# Substitutions in an antibody Fv against a Pseudonocardia DUF5335 protein

The starting antibody covered a helix, the loop after it and a neighbouring patch of strands on its target, a DUF5335 family protein from Pseudonocardia. All structures and changes in affinity described here were computed, not measured.

Target sequence: MSESGAKSAHDDWRRTLDQLTAEHLGDKVTIELVDPTLGHQHEAEQKPFAYANYDHKDDVVIVAVGQDSPDEPILRHMVWHPKEINVADDPSLPPAFRVVEPDGTTTLVTFFHQTVPA

Starting heavy and light variable domains: VH: EVQLVESGAEVKKPGASVKVSCKASGYTSPINFIHWVRQAPGQRLEWMGWIIPSSGITKYSQKFQDRVTITRDTSASTAYMELSSLRSEDTAIYYCARLDIDIDIYSSGNLLKFTFYWGQGTLVTVSS VL: QSALTQPASVSGSPGQSITISCTGTSSDIGRYDQVSWFQQHPGKAPKLMLYDVSSRASGVSSRFSGSKSGNTASLTISGLQAEDEADYYCSSLRGNAAWVFGGGTKLTVL

The predicted pose of the binder on its target:
Amino acid sequence: MSESGAKSAHDDWRRTLDQLTAEHLGDKVTIELVDPTLGHQHEAEQKPFAYANYDHKDDVVIVAVGQDSPDEPILRHMVWHPKEINVADDPSLPPAFRVVEPDGTTTLVTFFHQTVPA
Amino acid sequence: EVQLVESGAEVKKPGASVKVSCKASGYTSPINFIHWVRQAPGQRLEWMGWIIPSSGITKYSQKFQDRVTITRDTSASTAYMELSSLRSEDTAIYYCARLDIDIDIYSSGNLLKFTFYWGQGTLVTVSS
Amino acid sequence: QSALTQPASVSGSPGQSITISCTGTSSDIGRYDQVSWFQQHPGKAPKLMLYDVSSRASGVSSRFSGSKSGNTASLTISGLQAEDEADYYCSSLRGNAAWVFGGGTKLTVL
Repeated sequence: MSESGAKSAHDDWRRTLDQLTAEHLGDKVTIELVDPTLGHQHEAEQKPFAYANYDHKDDVVIVAVGQDSPDEPILRHMVWHPKEINVADDPSLPPAFRVVEPDGTTTLVTFFHQTVPA
Repeated sequence: EVQLVESGAEVKKPGASVKVSCKASGYTSPINFIHWVRQAPGQRLEWMGWIIPSSGITKYSQKFQDRVTITRDTSASTAYMELSSLRSEDTAIYYCARLDIDIDIYSSGNLLKFTFYWGQGTLVTVSS
Repeated sequence: QSALTQPASVSGSPGQSITISCTGTSSDIGRYDQVSWFQQHPGKAPKLMLYDVSSRASGVSSRFSGSKSGNTASLTISGLQAEDEADYYCSSLRGNAAWVFGGGTKLTVL
């Protein structure tokens, strides 16, 4: 980061999540919550990906998913006051990113291309 | 309702640049793409690139990446496409088009919805 | 890589049905449901007819319908009328939100 005209770390998060949204448009996602105490939970499993973004005004990461059927509720998974965002950078692994909260709670978002479910 | 209004027609000489604006009004989705597409006379539509206004991230088609720059002014709800080193074959109508990503909470089913809106087009004529 | 493939021309008589094909790949039509069809009369701007494969734009006649199977999308115009004579273009999303267009099909009504 440059000192003059510098982007904040939060500008970097916004750009990263917008890029992931563009890259994964039309994909499905699985959202998993990993809690240091309660372990591993699925928040959404292979749902249509809508977007991921960082809202700097409210300091929140939003991962939005659509529905497989009309009876399912809308899901916007929110991670407030995130500590770090990490994108998987190994092309041999599934595309994914994680958002870490200050208490260690981690949201893992894994992308699936249309051909995976078949 | 979303409306996209483009700047007026332009006449340019070869070697010049042109900058077309696209102003959005109405509801603004938190996540949207502003695309630029052109059509030369008697030719097919060609995609040039997009910008995500919130972050300013862009992507350009390989054909245009050396000559096109897409920018935005979020305070004016306006995107811009600048094409440099104009040639006669760049004579075309230039369209902006907006892709909104949303979930339709008012339809039965709360379905994921991708919606395109089109500007009216801007004629750019390149002649000596 | 390449444009979506459409036949260069099709023709039909008033009252007939015709179908225009649009063939892409597993990276565009085969992957995305954001497939659109545009009608363009000579000297006019393109008009959106169908979006999301089969959804009609506002004010578009039910004579226009769309479908897709595998990597091929189709536009069908039933009850063909003289005013349907125009060029028709398909489009699809491609990876990283890129957009790709077909080369166009000239429809002649005889």

Numbering runs sequentially along each chain rather than following an antibody scheme. Each step modified the running best, initially the starting design.

## Step 1: heavy N110S, light A97L

Heavy N110 rested on target I74, and light A97 grazed target A22 and L25. With N110S and A97L, predicted affinity fell sharply, and the pair was dropped. No reliable pose emerged. Leucine may have crowded the helix, or serine may have covered I74 less well.

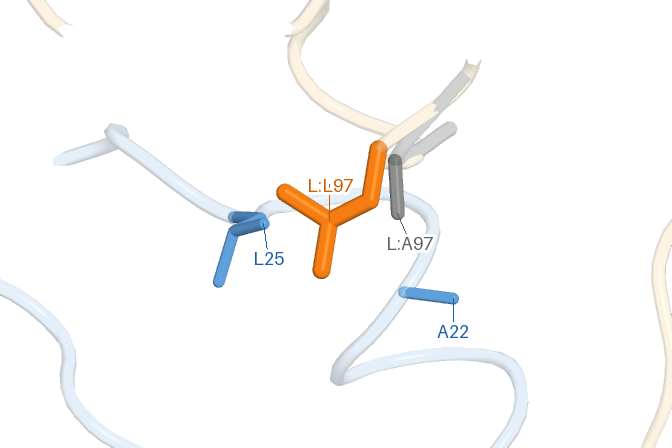
Light A97L, laid onto the earlier pose near target A22 and L25, with the old side chain gray, the new one orange and target residues blue. Here and below, any dashes link polar atoms that lie close in one sampled model; some don't hold up in repeat predictions, and the text doesn't count them.

## Step 2: heavy I57L, heavy G109V

Heavy I57 lay against target R15 and Q19, while heavy G109 brushed target Q67, S69 and P70. The I57L/G109V variant roughly kept its predicted affinity and was not adopted. Leucine met target D18 and Q19, and valine skimmed target D71 and E72. Heavy I101 and I105 lost their packing on target L25 and I74, respectively. Contacts seemed to be rearranged without net benefit.

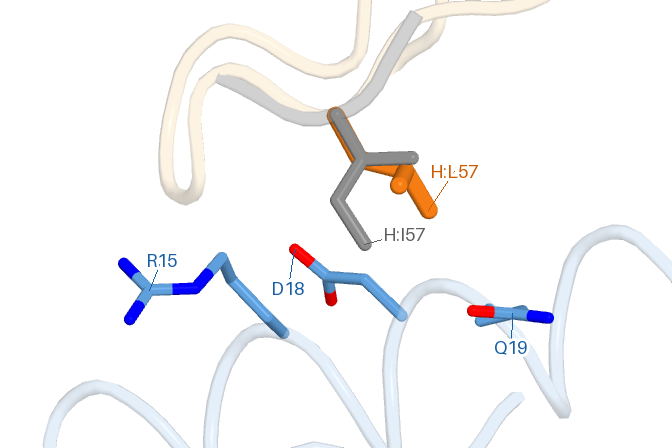
Heavy I57L with target R15, D18 and Q19.

## Step 3: heavy S55A, heavy G109K

Heavy S55 nestled against target R14, R15 and D18, hydrogen-bonding to D18 through both side chain and backbone. Heavy G109 had only glancing contacts. Swapped into the running best, S55A and G109K severely impaired predicted binding and were discarded. The complex could not be placed with confidence. Losing the hydroxyl that bonded to D18 was a plausible cause, though the lysine may have contributed.

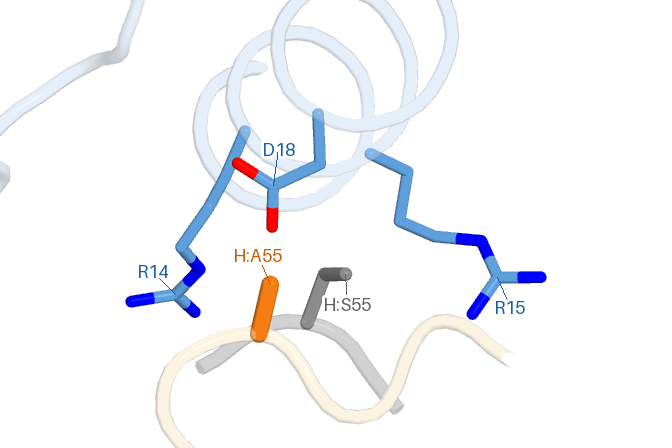
Heavy S55A, laid onto the earlier pose beside target R14, R15 and D18.

## Step 4: heavy F33S, heavy F114Y

These heavy-chain phenylalanines touched target A22 (F33) and L25 (F114). Relative to the running best, F33S with F114Y greatly lowered computed affinity, and neither was kept. The pose was uncertain. Serine would have removed much of the nonpolar cover over A22, but its effect could not be separated from the tyrosine's.

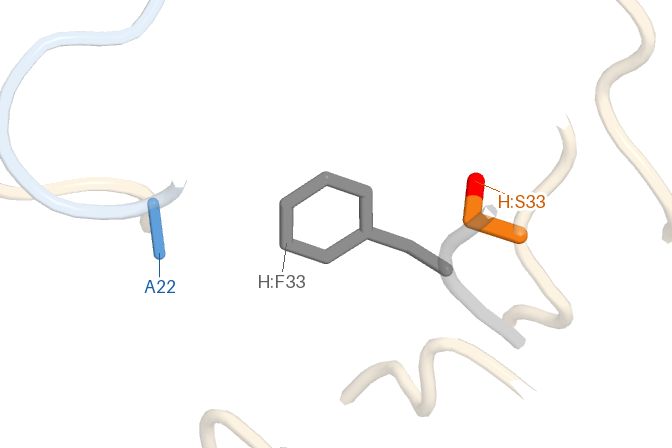
Heavy F33S, laid onto the earlier pose near target A22.

## Step 5: heavy I31V, heavy I57V

Heavy I31 sat on target Y51 and N53, and heavy I57 on target R15 and Q19. The I31V/I57V variant gained predicted affinity and became the running best. V31 retained Y51, and V57 retained both partners. Valine keeps isoleucine's branched, nonpolar shape with one carbon fewer and may have fitted more comfortably, although the contacts did not explain the gain.

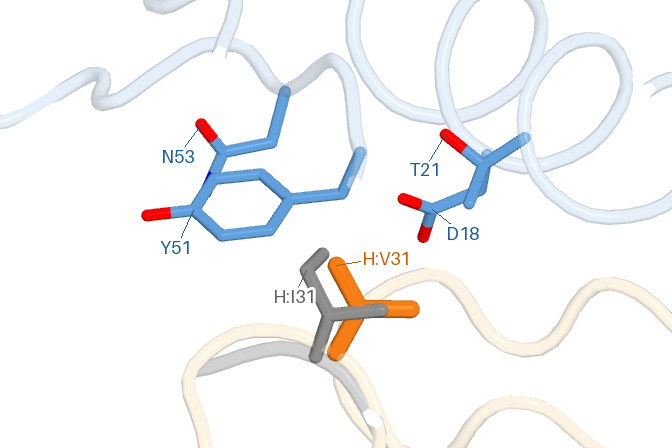
Heavy I31V with target D18, T21, Y51 and N53.

## Step 6: light Q34S, light A97Y

Light Q34 grazed target G26. Light A97 now pressed against target A22, with a hydrogen bond between their backbones. Introducing Q34S and A97Y badly weakened modelled binding, so both were left behind. No dependable pose was found. Both larger residues tried at light 97 had accompanied large losses, suggesting little room there, though neither was tested alone.

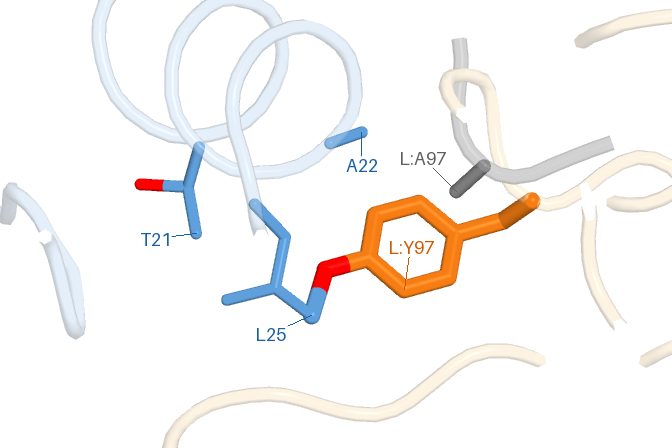
Light A97Y with target T21, A22 and L25.

## Step 7: heavy I105D, L111E and F114R

In the third heavy-chain binding loop, I105 lay on target I74, L111 brushed target Q67, S69 and P70, and F114 rested on target L25. With I105D, L111E and F114R, predicted affinity rose greatly, and all three were carried forward.

D105 still met I74, E111 had no lasting contact, and R114 only skimmed target G26. Heavy F33 gained target L25, while heavy I103 gained target A64 and a backbone hydrogen bond to target R76. Heavy I101 lost L25, heavy L112 lost target P48, and light A97 lost its backbone bond. The charged residues may have favored a better-seated loop, with aspartate suiting nearby R76, but none could be credited individually.

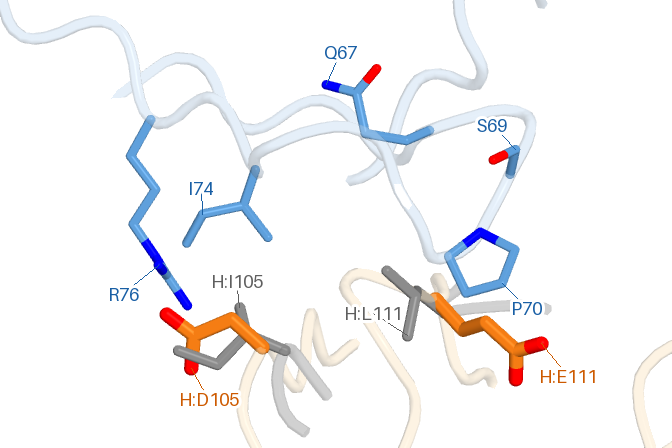
Heavy L111E and I105D with target Q67, S69, P70, I74 and R76.

## Step 8: heavy S55L, light G30A

Heavy S55 still lay against the helix, hydrogen-bonded to target R15 and D18, while light G30 just reached target V116. The S55L/G30A variant lost much of its predicted affinity and was set aside. It had no trustworthy pose. Leucine's bulk and lack of a hydroxyl probably suited this charged site poorly, although G30A was not ruled out.

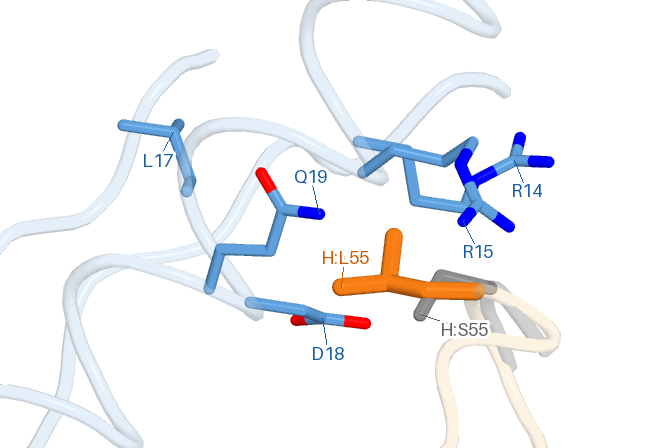
Heavy S55L, laid onto the earlier pose near target R14, R15, L17, D18 and Q19.

## Step 9: light Q34L, light N96G

Light Q34 lightly touched target L25 and G26, and light N96 no longer had a steady partner. Swapped into the running best, Q34L and N96G boosted predicted binding and were retained. L34 settled onto both residues, while G96 made no steady contact. Heavy I101 regained L25, and heavy N110 lost a hydrogen bond to the target E72 backbone. Better nonpolar cover around L25 was a likely reason, though glycine may also have helped.

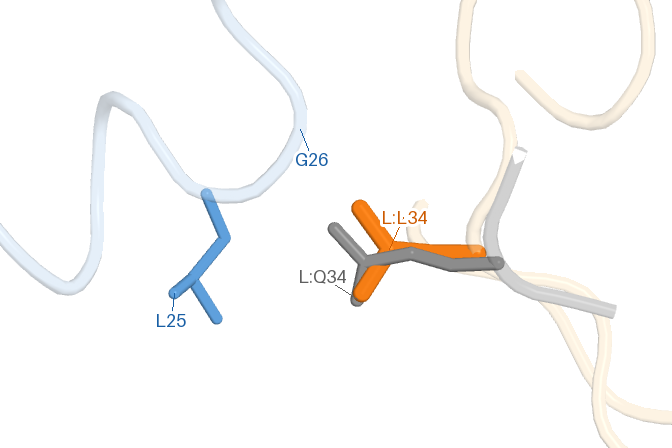
Light Q34L with target L25 and G26.

## Step 10: heavy S55K, heavy I101T

Heavy S55 bonded to target D18 beside R14 and R15, and heavy I101 spanned target L25 and A50. S55K with I101T lowered computed affinity steeply, leaving the running best unchanged. No convincing pose formed. Lysine would have brought positive charge near two arginines, and threonine a hydroxyl into a nonpolar patch, so either could have been responsible.

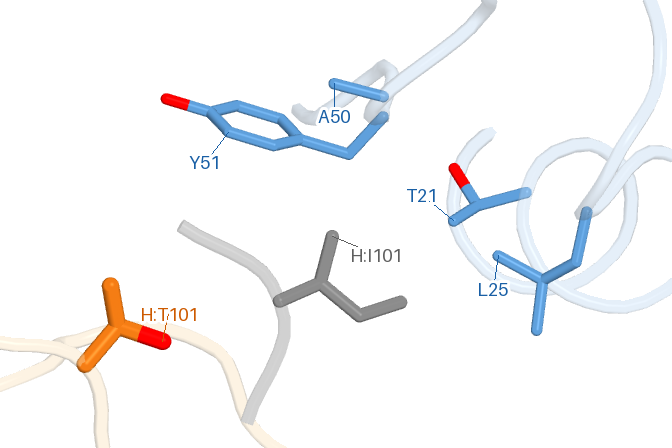
Heavy I101T, laid onto the earlier pose near target T21, L25, A50 and Y51.

## Step 11: heavy V31T, heavy I101Y

Heavy V31 now touched target Y51 and N53, and heavy I101 lay on target L25 and A50. The V31T/I101Y variant suffered a large loss of predicted affinity and was dropped. The binder shifted: T31 kept only N53, and Y101 had no stable contact. Heavy I103 lost target A64 and I74, and heavy L112 lost A50. With the threonine result, this suggested that heavy 101 preferred a medium-sized nonpolar residue.

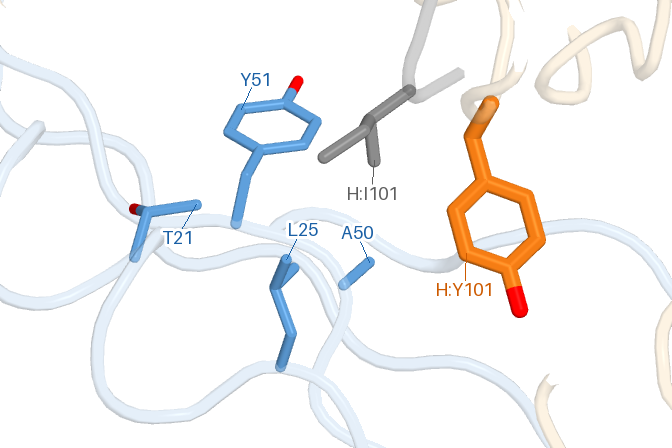
Heavy I101Y with target T21, L25, A50 and Y51.

## Step 12: heavy I52H, heavy V57E

Heavy I52 leaned on target D18, and heavy V57 on target R15 and Q19. Introducing I52H and V57E strongly impaired modelled binding, and neither was adopted. The pose could not be established. Glutamate might have complemented R15, but it would also have sat near acidic D18, and both substitutions removed nonpolar packing from the helix.

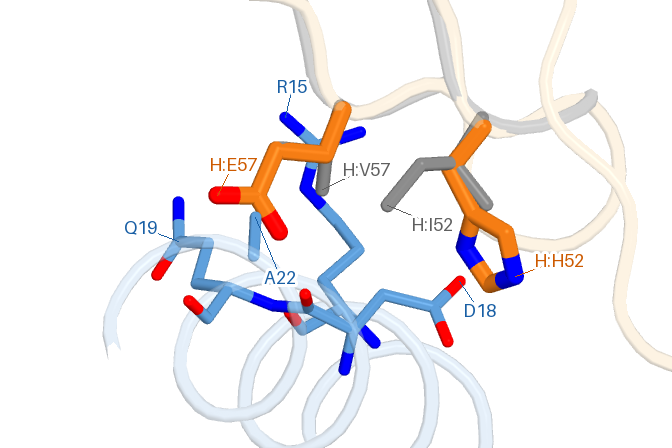
Heavy V57E and I52H, laid onto the earlier pose near target R15, D18, Q19 and A22.

## Step 13: light G30R, light L34F

Light G30 grazed target V116, and light L34 covered target L25 and G26. With G30R and L34F, predicted affinity stayed about level, and the running best stood. Arginine reached onto V116 and phenylalanine kept leucine's partners, but light L93 lost L25 and light A97 lost target A22. These gains and losses may have cancelled.

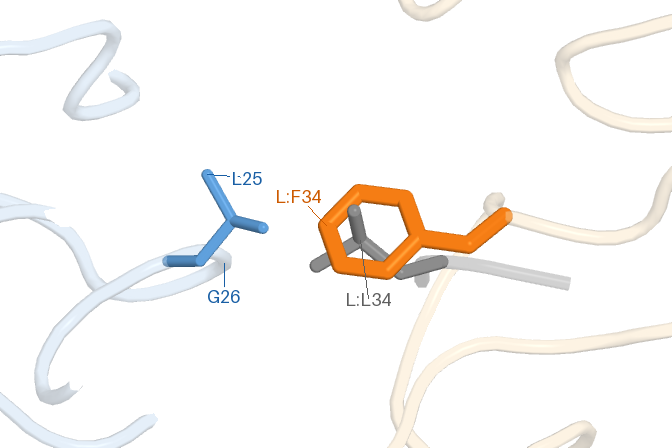
Light L34F with target L25 and G26.

## Step 14: heavy S54D, heavy S55A

Heavy S54 and S55 both hydrogen-bonded to target D18, and S55 also touched target R14 and R15. The S54D/S55A variant showed a large drop in predicted affinity and was not kept. D54 only brushed R14 and D18, while A55 touched R15 and D18 without bonding. Heavy R114 gained a hydrogen bond to the target F49 backbone, but heavy V31 lost target N53 and heavy I101 lost target A50. Removing both hydroxyls and placing one carboxylate near another probably explained the drop.

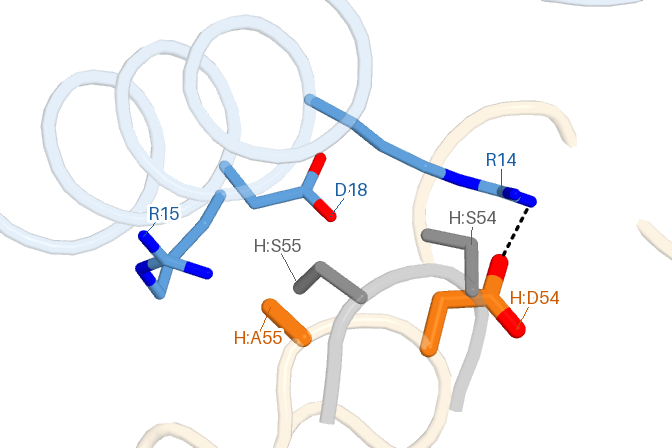
Heavy S55A and S54D with target R14, R15 and D18.

## The final design

The best design came from step 9 and was predicted to bind far better than the start, with a confidently modelled interface. It carried heavy I31V, I57V, I105D, L111E and F114R, plus light Q34L and N96G.

Final sequences: VH: EVQLVESGAEVKKPGASVKVSCKASGYTSPVNFIHWVRQAPGQRLEWMGWIIPSSGVTKYSQKFQDRVTITRDTSASTAYMELSSLRSEDTAIYYCARLDIDIDDYSSGNELKRTFYWGQGTLVTVSS VL: QSALTQPASVSGSPGQSITISCTGTSSDIGRYDLVSWFQQHPGKAPKLMLYDVSSRASGVSSRFSGSKSGNTASLTISGLQAEDEADYYCSSLRGGAAWVFGGGTKLTVL

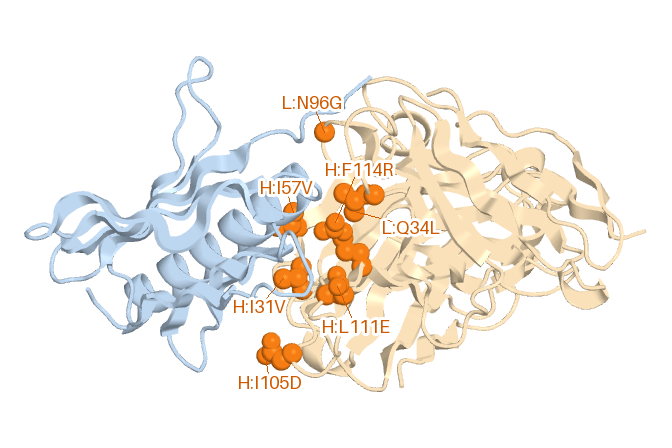
The whole final complex, with the target pale blue, the binder pale orange and side chains that differ from the start as orange spheres.

## What the predictions favored

On the helix, the predictions favored serines at heavy 54 and 55 bonding to target D18, flanked by aliphatic residues at heavy 52 and 57. Heavy F33 and W50 and the small light A97 covered target A22.

Around target L25 and A50, they favored nonpolar packing from heavy I101 and L112 and light L93 and L34, with phenylalanine tolerated at light 34. On the strands, heavy V31 met target Y51 and N53, while heavy I103 lay on target A50, A64, V65 and I74. Charges suited heavy 105, 111 and 114 as a set, and D105 formed a salt bridge with target R76 in the final model.

The predictions argued against replacing heavy S55 or I101, enlarging light A97, shrinking heavy F33, or adding acids near target D18. Because substitutions always came in groups, each single-position preference remained an inference.